# Nanobody replacements against a Lachnospiraceae acyl-ACP--UDP-N-acetylglucosamine O-acyltransferase

Target acyltransferase: MKEYEVIQEITNACGGSNVPQTTITEMELEDIEAYVKSKHPKDFDRAVREEMEDGGVKYTLALGAVTYKYVFNEI

Starting nanobody, numbered sequentially: QVQLQESGGGLVQPGGSLRLSCAASGRISSRARMSWFRQAPGKEREFVAVARKGNKHTFYADSVQGRFTVSRDDAKNTVYLQMNSLKPEDTAVYYCAILLGNRNVLDADYWGQGTQVTVSS

Structure prediction before any mutation:
């Protein structure tokens, strides 16, 4: 169990606004991959995982017009 | 009560650089995030960049990634935005903001008054 800062960014290319919806949440997680899968159980196999130079982990799901990004920073 | 004061805006040619500053008055939580937003004429305010204390966990909008750098001087309660390779599309009023706790970033706890950046030849 570790504490994370979780940044979620949702971009909808077909929406009336082109501004991404971004939230920042602090939460305790044992498994960040399981967290992303719980949010996208049908599409998780399409997620792209990247390790960032500062130690963060990024997941990107491009699902048609909507892109989800999750950045996990251990705090 | 926290007050934010931006400075450093101006007119610059495409490809140029500017550095924005934002000083916070009063004491802010060590967990507060200092952030930058911008709003172009006729458009919604959009997130640009955010940093925590010690310049940790920086995050950038895709449109500015690799060109802009956010940094903090925690001793002065000041956040900076170094803007390089500026494009006409970067023309906007830039706002400093403080984010406390869990939230949608557009629902910031404190906002500055804004500083105008104009990129034009």

All structures and binding outcomes here are computed predictions; none comes from an assay.

## R33T/R52N/L99Q/R103L

Q: Is R33T/R52N/L99Q/R103L harmful or helpful to the complex?

A: Predicted to be very harmful, so the starting design remains the incumbent. In that design, binder R33 forms salt bridges with target E5 and E26, and binder R52 also pairs with E26. The mutant cannot be placed reliably. Lost charge pairing is a plausible cause, though the replacements are not tested separately here.

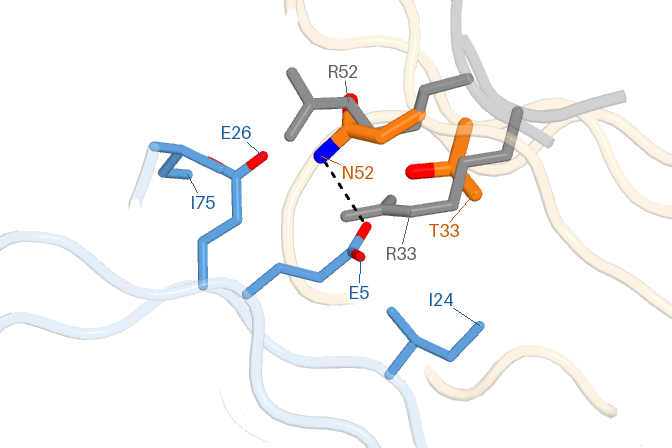
R52N and R33T near target E5, I24, E26 and I75, with old side chains gray, new ones orange and target residues blue. In every panel, a dashed line is a polar contact in that particular model; a bond that most other predictions lack is treated as absent in the text.

## R33N/R52N/F59H/R103Y

Q: Should I prioritize R33N/R52N/F59H/R103Y when choosing binders to make?

A: No, predicted binding falls sharply. The same salt-bridging arginines go, and a more polar histidine replaces binder F59, which rests against hydrophobic target I7 and V71. Either loss could matter, but no dependable pose emerges.

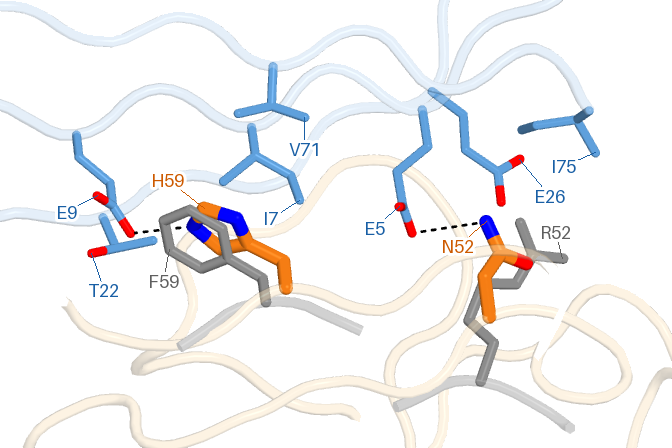
F59H and R52N near target E5, I7, E26 and V71.

## R33E/L99I/G101E/N102T

Q: Is binding enhanced by R33E/L99I/G101E/N102T?

A: No, it is predicted to be greatly diminished. A negative side chain replaces the arginine facing target E5 and E26, and G101E adds more negative charge. Repulsion seems likely, although the mutant's placement is uncertain.

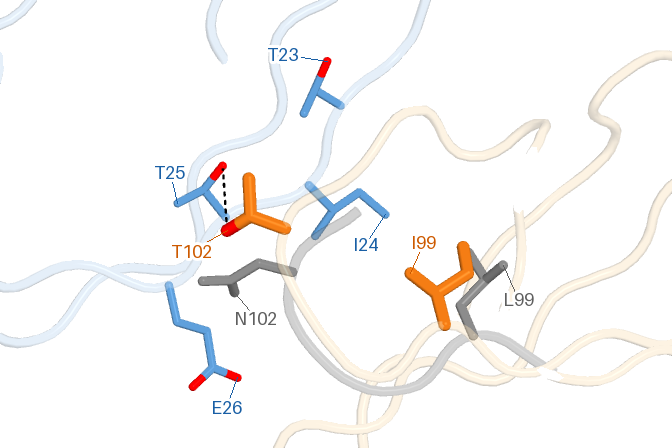
N102T and L99I near target T23, I24, T25 and E26.

## R33G/R52Y/N102G/R103K

Q: Does R33G/R52Y/N102G/R103K harm or help the complex?

A: It does severe harm in the prediction. The binder gives up the arginines paired with target E26 and the side chain lying against target T25. Keeping a positive charge at binder position 103 is not enough to preserve a credible pose.

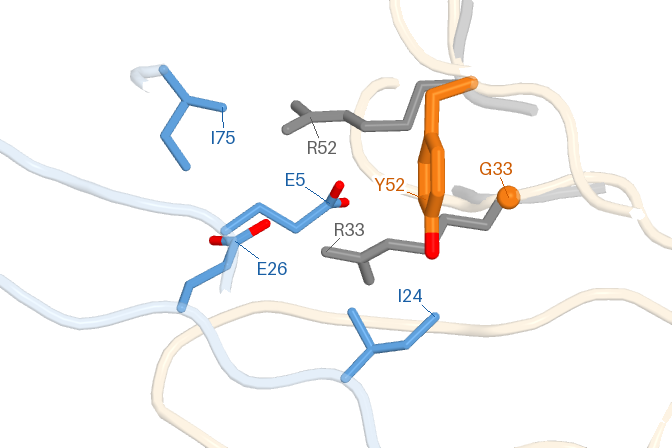
R52Y and R33G, overlaid on the earlier design's pose, near target E5, I24, E26 and I75.

## N104S

Q: Does N104S deserve priority?

A: Not particularly; predicted binding is about the same, and the incumbent stays. Binder N104 sits against target T23, which the shorter serine only grazes, suggesting that this contact contributes little.

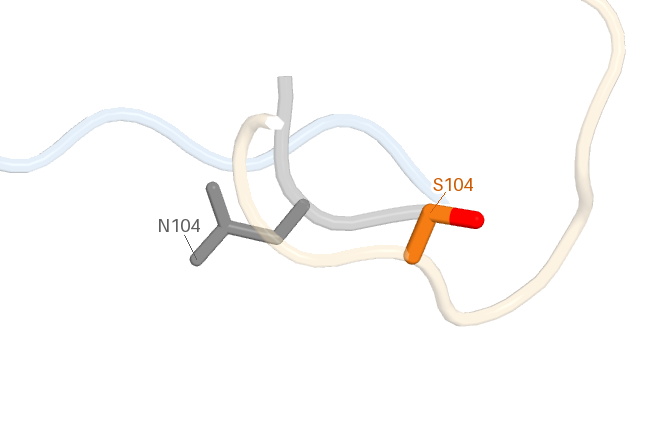
N104S, with the old binder overlaid on the new pose.

## R33S

Q: Does R33S enhance binding?

A: No, modelled binding is diminished. Serine has neither the charge to pair with target E5 and E26 nor arginine's reach across target I24, and the pose becomes uncertain. This lone replacement indicates that binder R33 matters in itself.

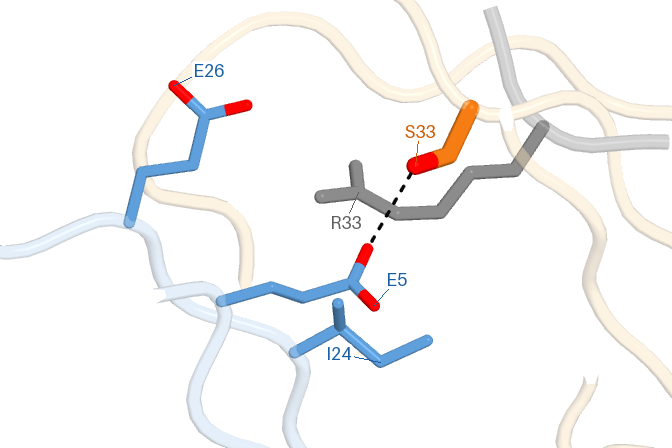
R33S near target E5, I24 and E26.

## F59I

Q: Is F59I harmful or helpful?

A: Harmful, as modelled. The incumbent's phenylalanine covers target I7 and V71, while the mutant has no trustworthy pose. Isoleucine is also hydrophobic, so the ring's size or flat shape probably counts.

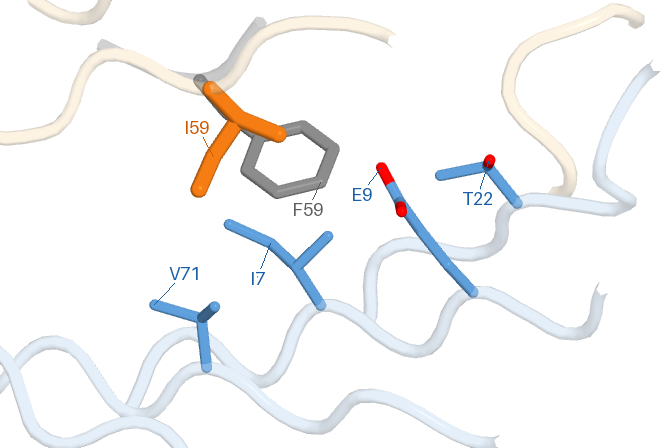
F59I near target I7, E9, T22 and V71.

## H57S/L99W/G101F/R103S

Q: Should I prioritize H57S/L99W/G101F/R103S?

A: No, expected binding falls. Binder position 57 loses the ring that meets target N73 and I75, while bulky aromatics replace residues that only brush target I24. Lost packing or crowding could be responsible, but the pose is too uncertain to tell.

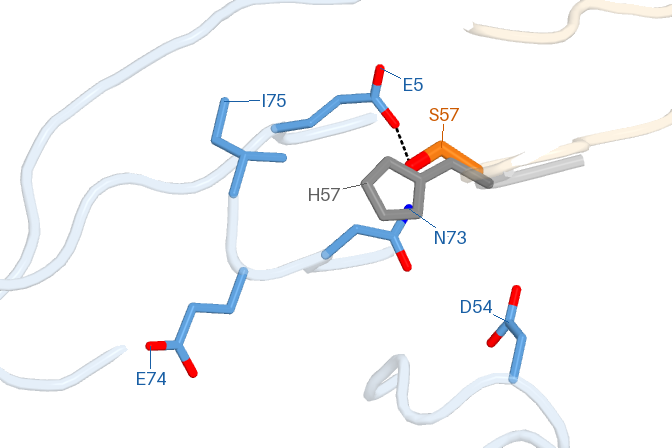
H57S near target D54, N73 and I75.

## R103Q

Q: Is binding enhanced by R103Q?

A: Yes, predicted binding is greatly enhanced, and this mutant becomes the incumbent. Both residues hydrogen-bond to target I24 backbone to backbone, so the contacts do not explain the gain. That bond uses only main-chain atoms, leaving room for the side chain to vary.

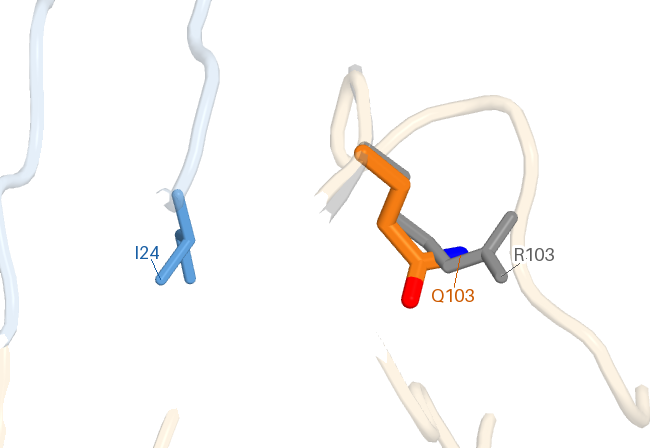
R103Q beside target I24.

## N55S/N102D/L106M

Q: Is N55S/N102D/L106M harmful or helpful?

A: Helpful in the prediction, and all three are carried forward. Like the asparagine, binder D102 lies against target T25 and hydrogen-bonds to the target E26 backbone. Binder positions 55 and 106 make no lasting contact before or after.

The gain may be indirect. Binder R33 now packs against target E5, binder H57 bonds to the target D54 backbone, and binder R52 trades a salt bridge with target E5 for contact with target I75.

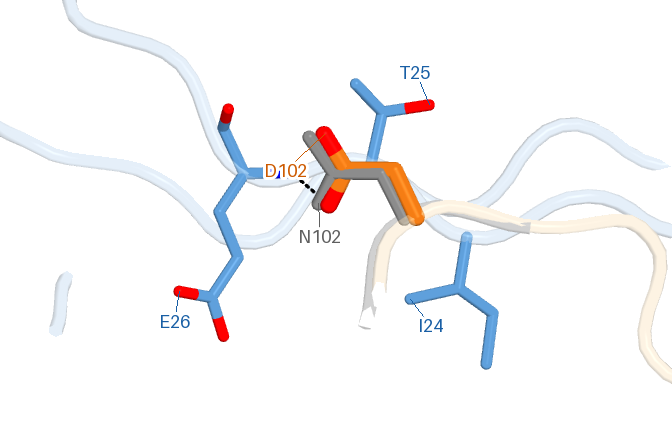
N102D near target I24, T25 and E26.

## R31P/K56I/T58R/N104E

Q: Should R31P/K56I/T58R/N104E be a priority?

A: Yes, predicted binding rises, making this the incumbent. Binder position 104 keeps its hydrogen bond to target Q21 and shifts its packing from target T23 to Q21. Binder P31 gives up the arginine's salt bridge to target E26, while positions 56 and 58 still only skim target D54. No single replacement can take the credit.

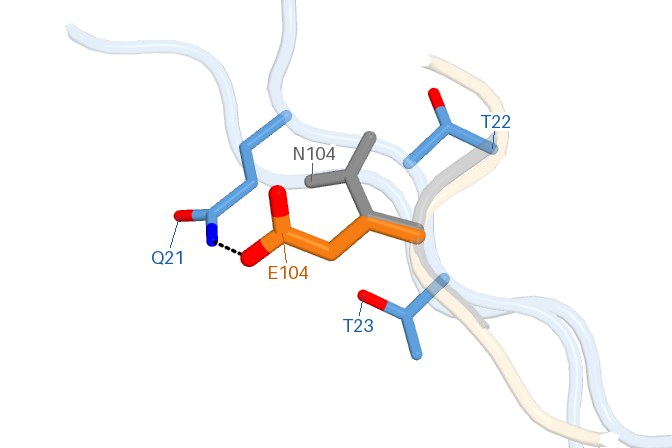
N104E near target Q21, T22 and T23.

## F59Y/G101S/D102A

Q: Does F59Y/G101S/D102A enhance binding?

A: No, computed binding is diminished. Binder Y59 keeps the ring's packing and adds a hydrogen bond to target E9. However, target E26 loses both its backbone hydrogen bond with binder position 102 and its salt bridge with binder R52. Those losses may outweigh the new bond.

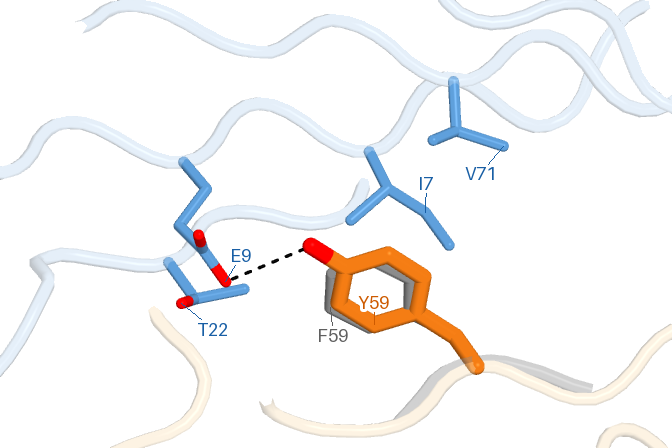
F59Y near target I7, E9, T22 and V71.

## R33N

Q: Does R33N harm or help the complex?

A: It is predicted to do great harm. The short, neutral asparagine forfeits the salt bridges to target E5 and E26 and scarcely reaches target I24. Binder H57 also loses its bond to the target D54 backbone. Binder R52 picks up target E5, apparently without making up the loss.

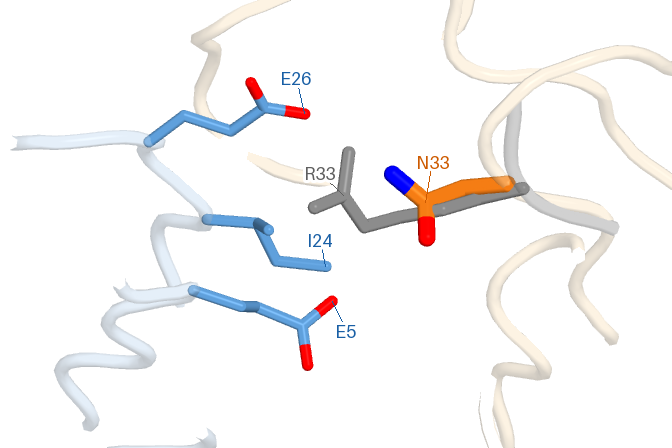
R33N near target E5, I24 and E26.

## H57N

Q: Should I prioritize H57N?

A: There is no particular reason to; predicted binding is essentially unchanged, and H57 stays. Asparagine keeps the hydrogen bonds to target D54 but drops the bond to target N73 and the contact with target G55, which therefore seem dispensable.

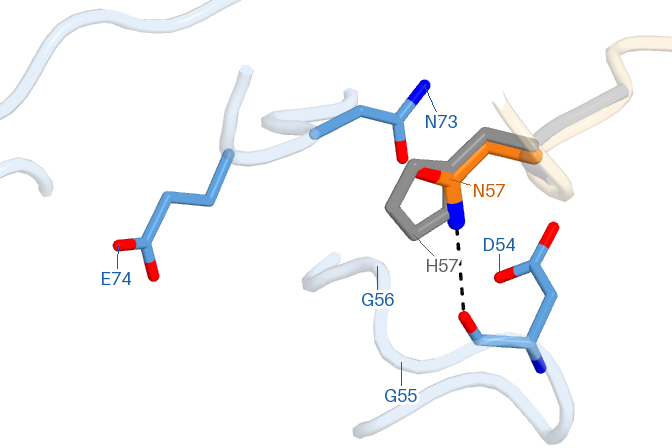
H57N near target D54, G55 and N73.

## F59Y/D102L/Q103V/M106F

Q: Is binding enhanced by F59Y/D102L/Q103V/M106F?

A: No, modelled binding drops steeply. Binder Y59 bonds to target E9, binder F106 settles against target V19, and binder V103 keeps the backbone bond to target I24. Yet target E26 again loses its hydrogen bond with binder position 102 and its salt bridge with binder R52. Extra packing seems a poor substitute for these polar links.

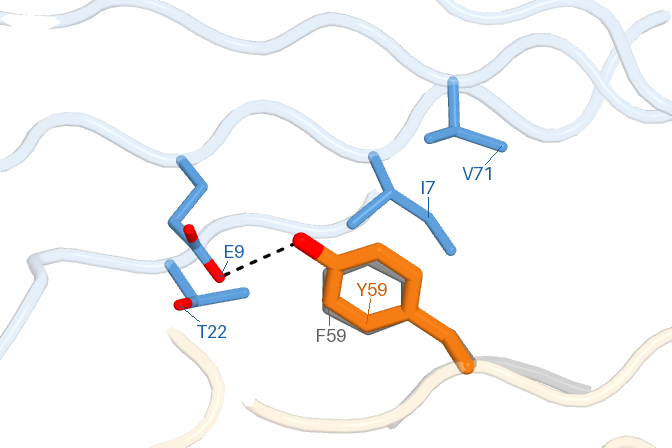
F59Y beside target I7, E9, T22 and V71.

## R52H/E104Y/V105Q

Q: Is R52H/E104Y/V105Q harmful or helpful?

A: Very harmful, as computed. Mostly neutral histidine is ill suited to pairing with target E26, tyrosine replaces the glutamate bonded to target Q21, and polar glutamine replaces a valine nestled against target T22 and I24. Any could contribute, and no reliable pose remains.

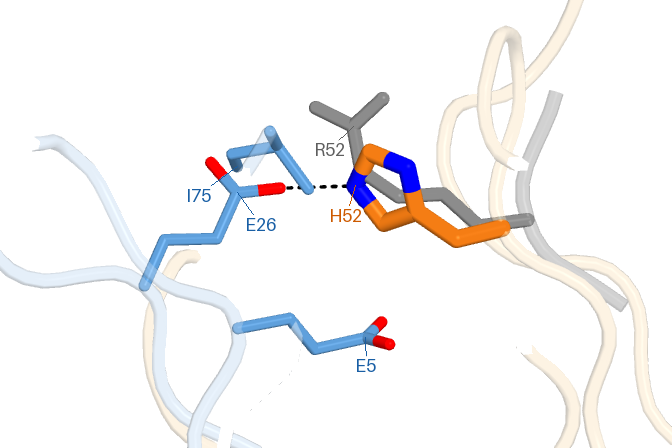
R52H near target E5, E26 and I75.

## G101I

Q: Does G101I deserve priority?

A: No, expected binding falls. A faint contact with target I24 disappears and binder R33 gains packing against target E26, which hardly explains the decline. The binder's CDR3 loop may need glycine's flexibility.

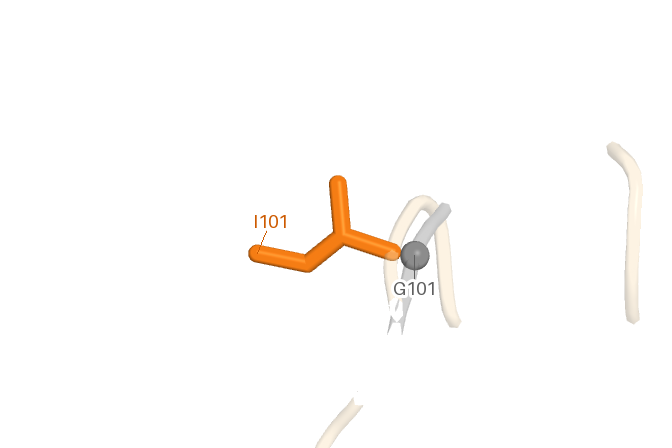
G101I in the binder.

## R33K/R58K/F59L

Q: Does R33K/R58K/F59L enhance binding?

A: No, predicted binding is greatly diminished. Binder K33 still meets target I24 but, despite its charge, loses the salt bridges to target E5 and E26. Binder L59 keeps target I7 but loses target V71, and binder position 58 remains marginal. Shape appears to matter alongside charge and hydrophobicity.

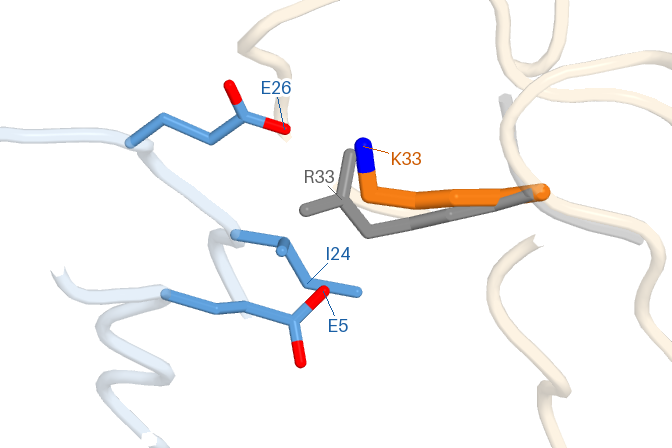
R33K near target E5, I24 and E26.

## R31P/N55S/K56I/T58R/N102D/R103Q/N104E/L106M

The best design overall carries these replacements: QVQLQESGGGLVQPGGSLRLSCAASGRISSPARMSWFRQAPGKEREFVAVARKGSIHRFYADSVQGRFTVSRDDAKNTVYLQMNSLKPEDTAVYYCAILLGDQEVMDADYWGQGTQVTVSS

It is predicted to bind far better than the start, with a confidently modelled interface.

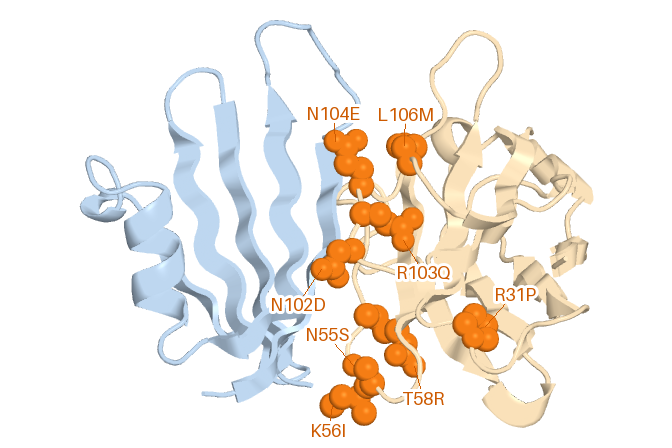
The final complex, with the target pale blue, the binder pale orange and side chains that differ from the start as orange spheres.

The predictions favor arginine at binder position 33, bridging target E5 and E26, and phenylalanine at 59, covering target I7 and V71. Single replacements support both. Binder R52, paired with target E26, also looks valuable, though it is only ever replaced alongside other residues. At binder position 57, either histidine or asparagine can bond to target D54.

In CDR3, the favored binder pairs its backbone at 103 and 105 with target I24 and T22. Glutamine does far better than arginine at 103, and valine supplies packing at 105. Around them, the predictions favor glycine at 101 and, more tentatively, a short polar residue such as aspartate at 102 for the target E26 backbone and glutamate at 104 for target Q21.

They argue against removing R33 or R52, swapping the F59 ring for an aliphatic side chain, enlarging G101, or giving up the polar links to target E26 for added contacts elsewhere.